# An antibody against the strands, loop and helix of a secretion protein

The surface this antibody covers has three parts: strands bearing both acidic and basic side chains, a highly charged loop, and a short stretch of helix. It belongs to type II secretion system protein I from Serratia marcescens. Every structure here is computed, and every change in binding is a prediction rather than a measurement.

Target sequence: MRSLSAIEAKTVALWVADNQLTLLQLDPRPPTLAWHSGTTVMAGETWHWRYRGRETSDAGMRAIAIEVRRDPQDRNALVEMLTYRALP

Starting antibody Fv: VH: QVQLQQSGGGLVQPGGSMKIFCAASGFTFSDYIMDWVRQSPEKGLEWVAEIQTARQGGETYYAESVKGRFTITRDDSKSRMSLQMNSLRAEDTGIYYCSGDKDGPSYWGQGTTVTVSS VL: DIQLTQTPLSLPVSLGDQASISCRSSQSLELSPGDYELHWYLQKPGQSPKLLIYKASNRASGVPDRFSGSGSGTDFTLKISSVEAEDLGVYFCSQSKKRLTFGGGTKLEIK

Predicted structure:
């Protein structure tokens, strides 16, 4: 069994994050400010993600932050991403 | 110059309360996960508490031995962290260090002595 | 919690000797391939711990190149190629893969 290289691992984690953010942009309900966790199997590994909404200075906008880890108890995320969406 | 300057500490009776502080300069404090670590002859270096960045939700975590008694807080606008310690016990005696970490080298304060003795 | 076991507990040396200190973790410290969350500190009497090596092999700013770190997974080593008097003190490993934990320390002292 072959271990992913550092570049491969970060690339797959980025795809996991991007996929989750795309799904969240399509959901008519904006995410709450609480963390929501889940997993995705990709490239033969289980990836642990969590996301939350964050308040912005614009009451009509919410930020969405996502983190992806190989182990959910890791102190540091392998990738972190941020996007924005309008509030209803 | 990167610096973590600690203040507070001293002698307190069992059951008492105390607050200790850590002030940062020379780096972007809000990017750093911050921790308190204490040192005693009996237990060596022992993690006490962690506070994550605002981006991470400002989540806090505590060692089991201090949970419910200690509260870690941060104020990114003042580049400052504190530890409120309530219901202190003799076993909380030690030198308390603040430490900051961001995907690389960590920074440590000079240490603050807390002595819990009757 | 991740346990870190340092060996030896005490390491008597003569100035100019090579010194080698081992740290073994109860779990892998790999965040991603080649990226290990294991760090080394030196604490001199009356001082706070000072970072020497971060992420297994990277020297902190101002640390002489006689200090080197190596290892992967669960086994890590700190080496000092030629011990000088200012190197004496207690060396700690620590990990930041999970909640911070620390090794028990290795006292480097003159024979």
């Amino acid at each position: 069994m072959r271990s992913l290289s550092a570049i491969e691992a970060k690339t797959v984690a980025l795809w996991v994050a991007d996929n989750q953010l795309t799904l969240l942009q399509l959901d008519p309900r904006p995410p709450t400010l609480a963390w929501h966790s889940g997993t995705t199997v990709m490239a033969g590994e289980t990836w642990h993600w969590r996301y939350r909404g964050r308040e912005t200075s614009d009451a009509g906008m919410r930020a969405i932050a996502i983190e992806v880890r190989r182990d959910p108890q890791d102190r540091n995320a392998l990738v972190e991403m941020l996007t924005y969406r309008a509030l209803p | 110059q990167v610096q973590l300057q600690q203040s507070g500490g001293g002698l307190v009776q069992p059951g008492g309360s105390m607050k200790i502080f850590c002030a940062a300069s020379g780096f972007t404090f809000s990017d750093y996960i911050m921790d308190w670590v204490r040192q005693s002859p009996e237990k060596g270096l022992e993690w006490v508490a962690e506070i994550q960045t605002a981006r991470q939700g400002g989540e806090t975590y505590y060692a089991e031995s201090v949970k419910g008694r200690f509260t870690i807080t941060r104020d990114d606008s003042k580049s400052r962290m504190s530890l409120q310690m309530n219901s202190l016990r003799a076993e909380d005696t030690g030198i308390y260090y603040c430490s900051g970490d961001k995907d690389g080298p960590s920074y440590w304060g000079q240490g603050t002595t807390v002595t819990v003795s009757s | 919690d991740i346990q870190l076991t340092q060996t030896p507990l005490s390491l008597p040396v003569s100035l100019g000797d090579q010194a080698s200190i081992s740290c073994r973790s109860s779990q892998s410290l790999e965040l991603s391939p080649g990226d290990y969350e294991l760090h080394w500190y030196l604490q001199k009497p009356g001082q706070s711990p000072k970072l020497l090596i971060y992420k297994a092999s990277n020297r902190a700013s101002g640390v002489p190149d006689r200090f080197s770190g190596s290892g992967s997974g669960t086994d890590f080593t700190l080496k000092i190629s030629s011990v000088e008097a200012e190197d004496l003190g207690v060396y700690f490993c620590s990990q930041s893969k999970k909640r911070l934990t620390f090794g028990g320390g290795t006292k480097l002292e003159i024979k």

Numbering runs sequentially along each chain. Antibody residues are marked HC (heavy chain) or LC (light chain), and unmarked residues are the target's.

At the start, HC D35, HC E50 and HC D101 form salt bridges with R75 in the target's loop, while LC K97 and LC K98 pair with nearby D74 and D71. The HC CDR2 lies along the strands, and the LC CDR1 reaches the helix. Each mutant is made from, and compared with, the reference: the best design so far.

## LC CDR3 and its HC neighbors

Changing S to N at LC position 96 leaves predicted affinity about the same. Both side chains only graze R75 and N76. Elsewhere, HC R55 comes to rest against A65 and HC E59 loses its salt bridge with R50, to little net effect. The starting design remains the reference.

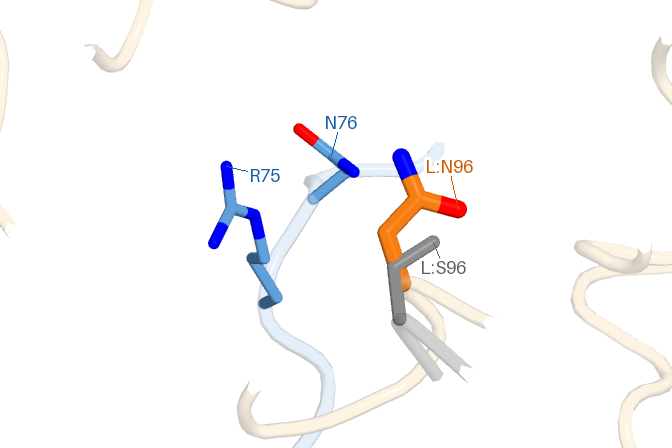
S to N at LC position 96 near R75 and N76, with the old side chain gray, the new one orange and target residues blue. Throughout, dashed lines are the polar contacts of just the one model drawn; a bond that most other predictions lack is treated as absent in the text.

A mutant combining R to H at HC position 55, E to M at HC position 59 and K to D at LC position 98 ranks far worse. The original residues form salt bridges with E80, R50 and D71, respectively. Removing those charges, and putting an acid near D71, could explain the result, but the mutant has no reliable pose to inspect.

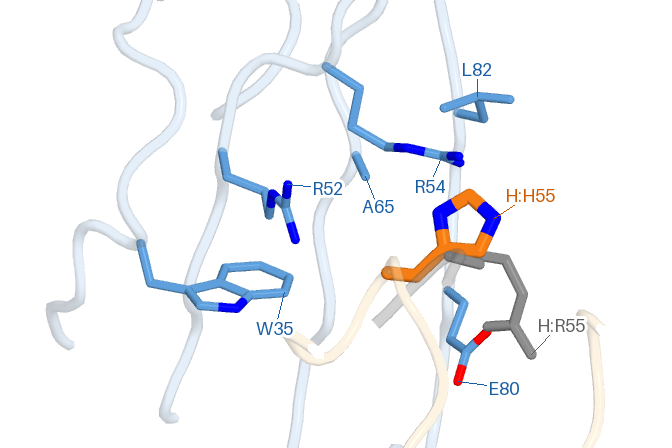
R to H at HC position 55, with W35, R52, R54, A65, E80 and L82.

Substituting S to R at LC position 96 is predicted to destabilize the complex severely. The serine sits at the edge of R75 and N76, and the arginine mutant cannot be placed on the target with confidence. Since asparagine is tolerated, the likely trouble is arginine's length, or its positive charge so near R75.

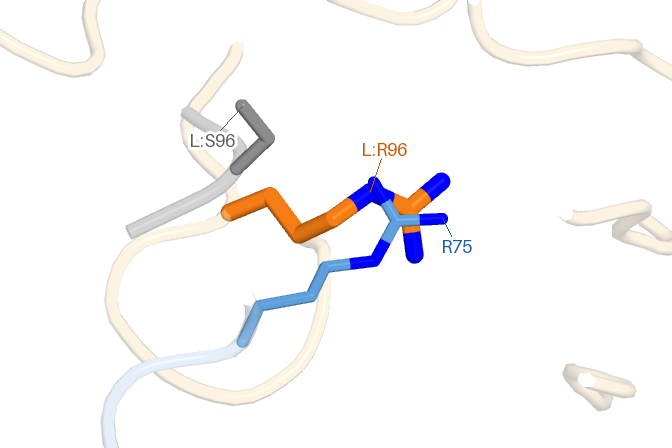
S to R at LC position 96 beside R75, with the mutant laid onto the earlier design's pose.

With D to Q at HC position 35, R to Q at HC position 55 and K to Y at LC position 98, predicted affinity falls. Neutral side chains replace the charged partners of R75, E80 and D71. Lost charge pairing is a plausible cause, though the pose is again uncertain and no single substitution can be blamed.

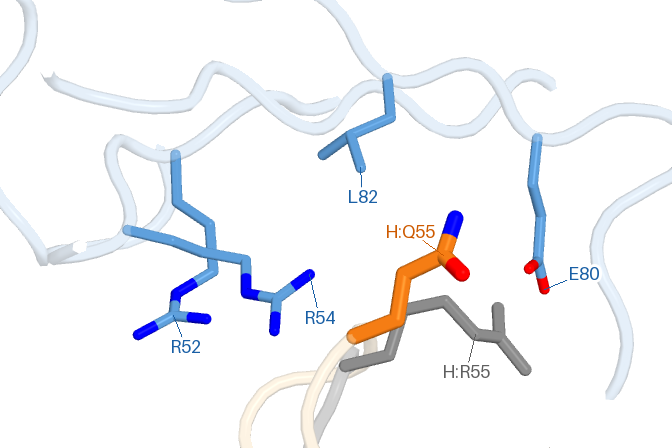
R to Q at HC position 55, with R52, R54, E80 and L82.

## HC CDR2 along the strands

The substitution Q to K at HC position 56 is predicted to stabilize the complex. Lysine keeps glutamine's backbone hydrogen bond to W35 and adds salt bridges with E67 and E80. A long, flexible, positive side chain seems well suited to these acids, enough to outweigh the loss of the bridges from HC R55 to E80 and from LC E30 to R70. This mutant becomes the reference.

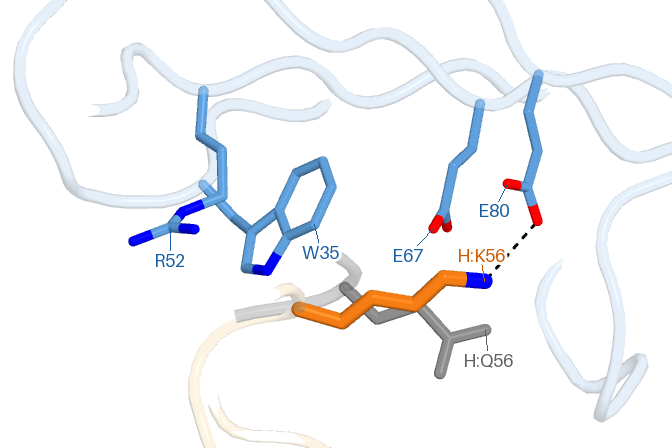
Q to K at HC position 56, with W35, R52, E67 and E80.

Next door, G to A at HC position 57 ranks worse. Glycine brushes R52, and alanine brushes W35 as well. HC K56 gains packing against W35 and E67, while LC K98 loses its packing against D71. These shifts offer no clear explanation, and glycine stays in the reference.

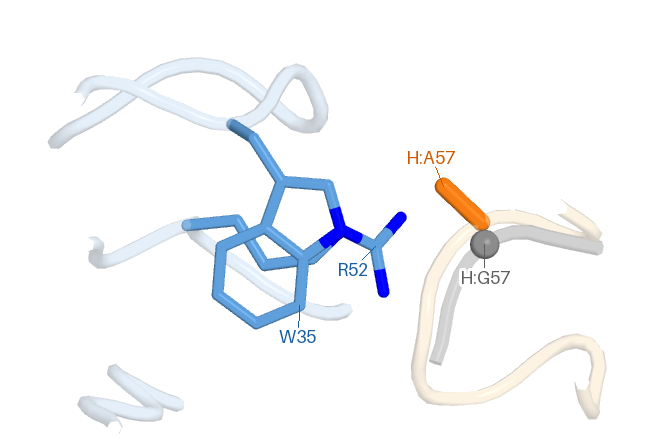
G to A at HC position 57, with W35 and R52.

## The LC loops and the helix

Three LC substitutions together, S to T at position 32, S to A at position 96 and L to F at position 100, lower predicted affinity. Threonine rests against A6 and L78, which serine only skims. Alanine remains marginal to R75 and N76, and phenylalanine lies against R75 as leucine does. LC K98 again loses packing with D71, but the contacts do not identify a culprit.

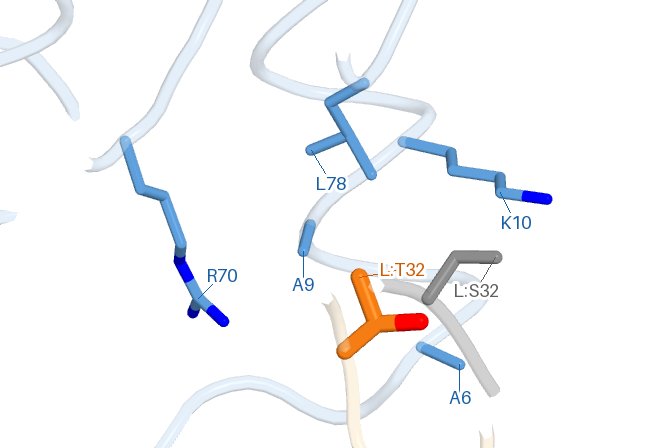
S to T at LC position 32, with A6, A9, K10, R70 and L78.

A to F at LC position 60 makes little difference to the ranking. Neither residue at this CDR2 position keeps contact with the target, so the ring has nothing there to grip. The reference is unchanged.

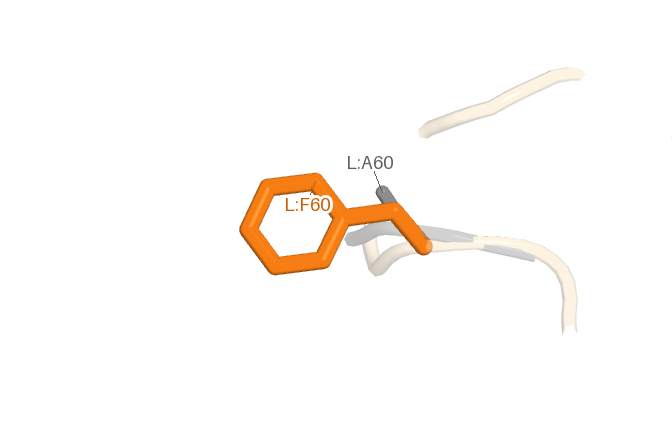
A to F at LC position 60, with no target residue close enough to draw.

Predicted affinity falls sharply with P to N at LC position 33. Proline's nonpolar ring sits against A6 and I7 on the helix, whereas asparagine makes no lasting contact. Farther away, LC K97 loses its bridge to D74 and LC L100 its packing on R75, although HC R55 regains E80. Proline probably supplies both a hydrophobic fit and the stiffness that holds the CDR1 in place.

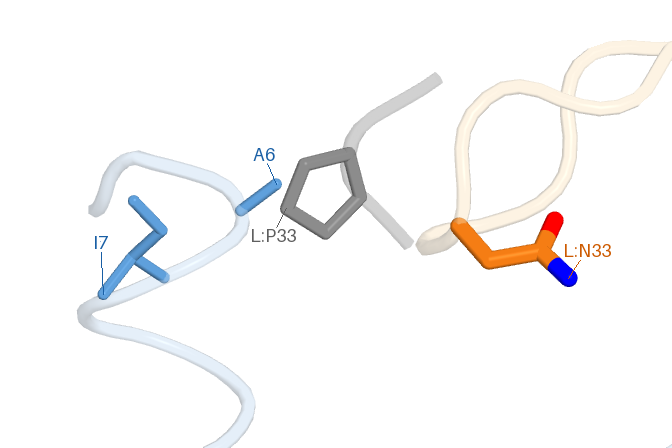
P to N at LC position 33, with A6 and I7.

Changing E to Y at LC position 37 raises predicted affinity. Both residues make only glancing contact with N76, but with tyrosine, LC L31 settles against L78 and LC S32 hydrogen bonds to K10. The benefit looks indirect: the ring may support the CDR1, and removing a negative charge may also help. Tyrosine joins HC K56 in the new reference.

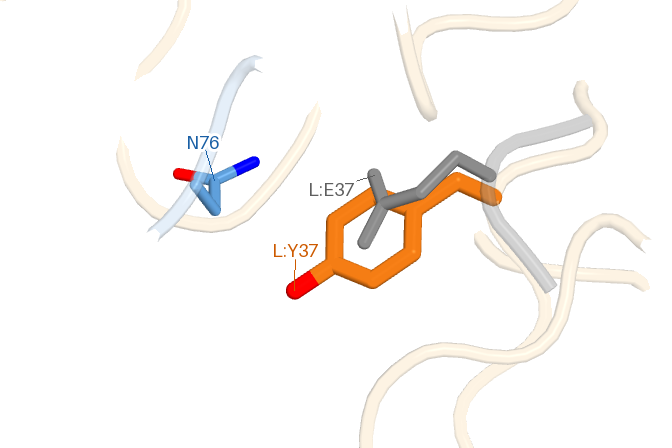
E to Y at LC position 37, beside N76.

In the same loop, L to F at LC position 31 is predicted to destabilize the complex. Leucine contacts N76 and L78, and phenylalanine extends this to D74 and A77. However, the hydrogen bond from LC S32 to K10 disappears, suggesting that the larger ring nudges the loop out of position.

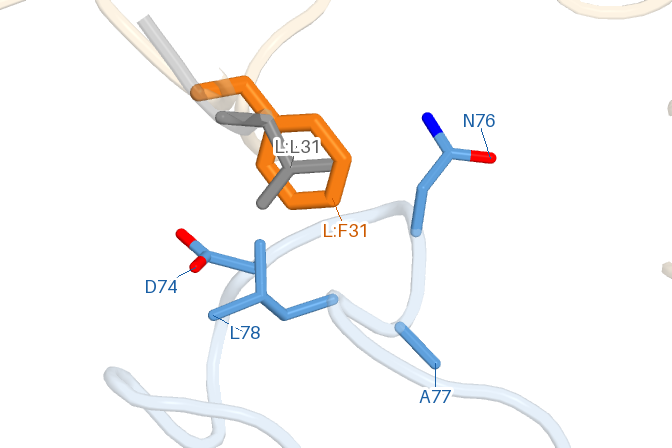
L to F at LC position 31, with D74, N76, A77 and L78.

## Charged residues across the interface

K to W at HC position 56 ranks far worse. Tryptophan keeps the backbone hydrogen bond to W35, adds another to R50, and spreads over W35, A65, E67 and E80. It cannot form lysine's salt bridges with E67 and E80, and covering carboxylates without a countercharge is usually costly. Charge appears to matter more here than contact area.

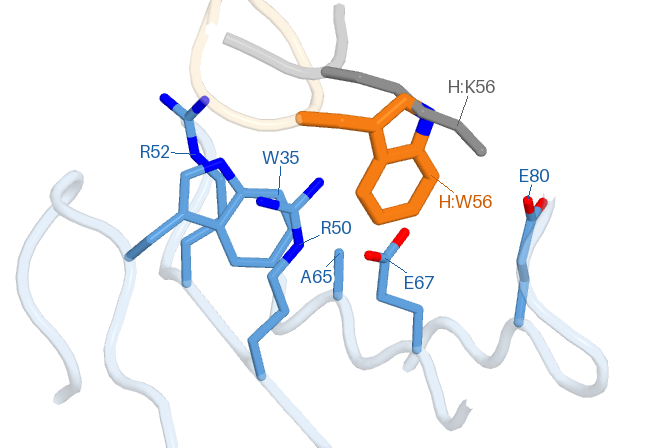
K to W at HC position 56, with W35, R50, R52, A65, E67 and E80.

Combining E to Q at HC position 50, S to E at LC position 32 and Y to Q at LC position 37 brings a large fall in predicted affinity. HC Q50 gives up the salt bridge and hardly reaches R75. LC Q37 still grazes N76, but LC L31 no longer packs there. LC E32 turns the hydrogen bond with K10 into a salt bridge, which evidently cannot rescue the combination. The individual effects remain unresolved.

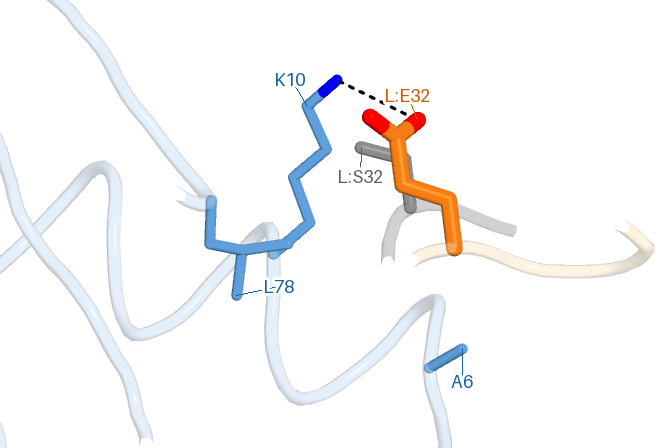
S to E at LC position 32, with A6, K10 and L78.

The ranking hardly moves with R to K at HC position 55. Lysine retains the backbone hydrogen bond to R52 and the packing against R54, while avoiding arginine's close approach to the like charge of R54. Either long basic side chain seems adequate, and the reference keeps arginine.

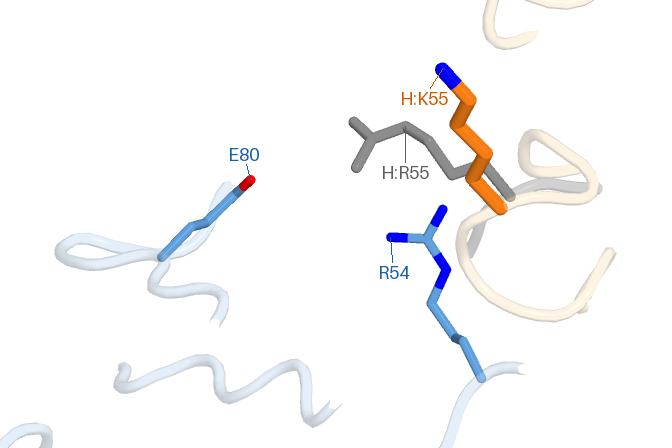
R to K at HC position 55, with R54 and E80.

A mutant with S to V at LC position 96, K to I at LC position 97 and K to R at LC position 98 ranks worse. Valine only skims R75. Isoleucine keeps the backbone hydrogen bond to R75 but loses the bridge to D74, which arginine picks up alongside D71. Meanwhile, HC R55 loses packing with R54, and the backbone bond from HC K56 moves from W35 to R50. The cost could lie in any of these changes.

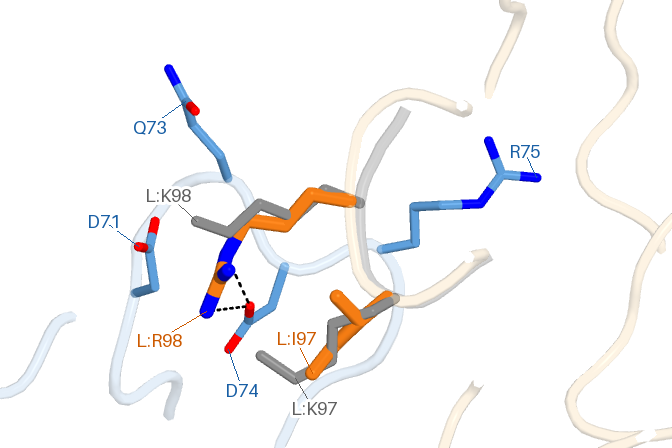
K to R at LC position 98 and K to I at LC position 97, with D71, Q73, D74 and R75.

## Around R52 and R75

A to Y at HC position 54 leaves predicted affinity essentially level. Tyrosine, like alanine, makes only faint contact with R52, so its ring probably points away from the target. It is not carried forward.

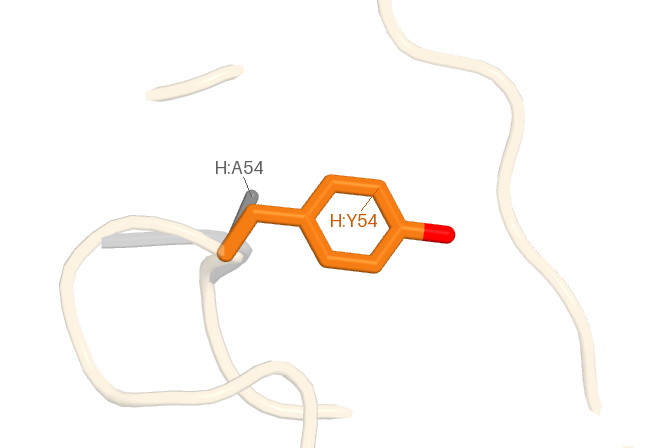
A to Y at HC position 54, with no target residue close enough to draw.

Together, I to T at HC position 33, G to A at HC position 57 and G to S at HC position 58 are predicted to stabilize the complex. Threonine has less contact with R75 than isoleucine, and position 58 stays clear of the target. Alanine now rests on R52, while HC K56 and HC E59 pack against W35. Replacing glycines may steady the loop, but HC A57 alone ranks worse in an earlier reference, so the credit belongs to the combination. All three enter the reference.

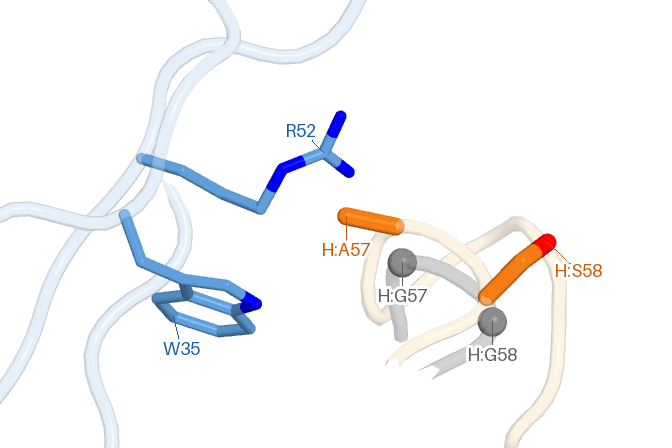
G to A at HC position 57 and G to S at HC position 58, with W35 and R52.

Predicted affinity drops with K to N at LC position 97. The backbone hydrogen bond to R75 survives, but the shorter, neutral side chain loses the salt bridge to D74. LC K98 takes over that acid, and LC Y37 and LC S96 gain contacts with N76, apparently without making up the loss. Lysine is retained.

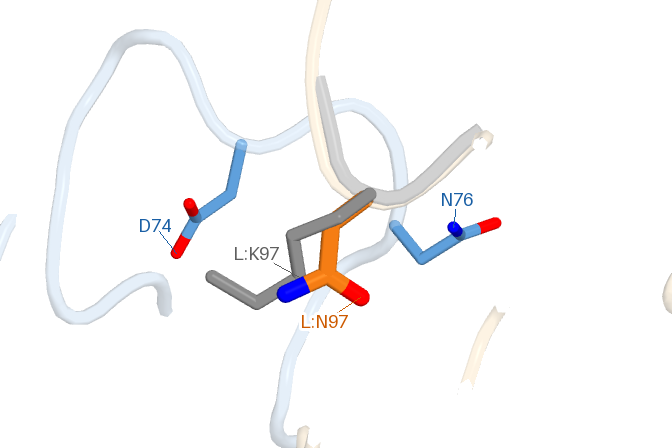
K to N at LC position 97, with D74 and N76.

## The whole interface

The best design carries T33, K56, A57 and S58 on the HC and Y37 on the LC. It ranks far better than the start, with a confidently predicted interface.

Its sequence: VH: QVQLQQSGGGLVQPGGSMKIFCAASGFTFSDYTMDWVRQSPEKGLEWVAEIQTARKASETYYAESVKGRFTITRDDSKSRMSLQMNSLRAEDTGIYYCSGDKDGPSYWGQGTTVTVSS VL: DIQLTQTPLSLPVSLGDQASISCRSSQSLELSPGDYYLHWYLQKPGQSPKLLIYKASNRASGVPDRFSGSGSGTDFTLKISSVEAEDLGVYFCSQSKKRLTFGGGTKLEIK

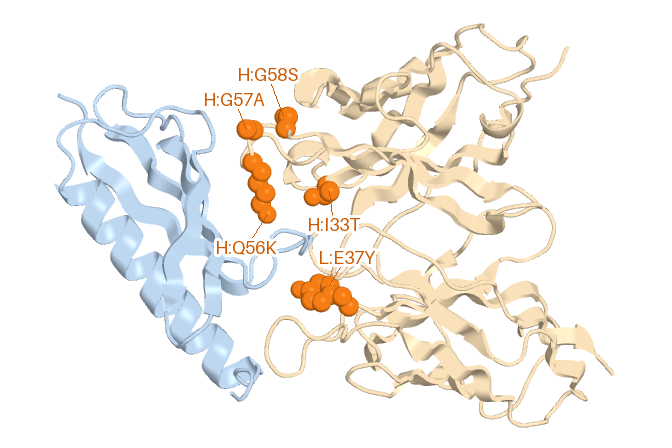
The final complex, with the target pale blue, the antibody pale orange and side chains that differ from the start as orange spheres.

The predictions favor a binder that matches this target's charges. The clearest case is lysine at HC position 56, facing E67 and E80. Lysine is also preferred at LC position 97 for D74, with LC K98 serving D71. Acids at HC positions 35, 50 and 101 hold R75, with LC L100 alongside, although none of these is tested alone. On the strands, HC position 55 accepts arginine or lysine, and HC A57 is favored only in company with HC T33 and HC S58.

Toward the helix, the predictions favor shape: proline at LC position 33 against A6 and I7, leucine at LC position 31 against L78, serine at LC position 32 within reach of K10, and tyrosine at LC position 37, probably as support.

They argue against arginine at LC position 96, stripping several charge pairs at once, and large aromatics at HC position 56 or LC position 31, where touching more of the target comes with weaker predicted binding.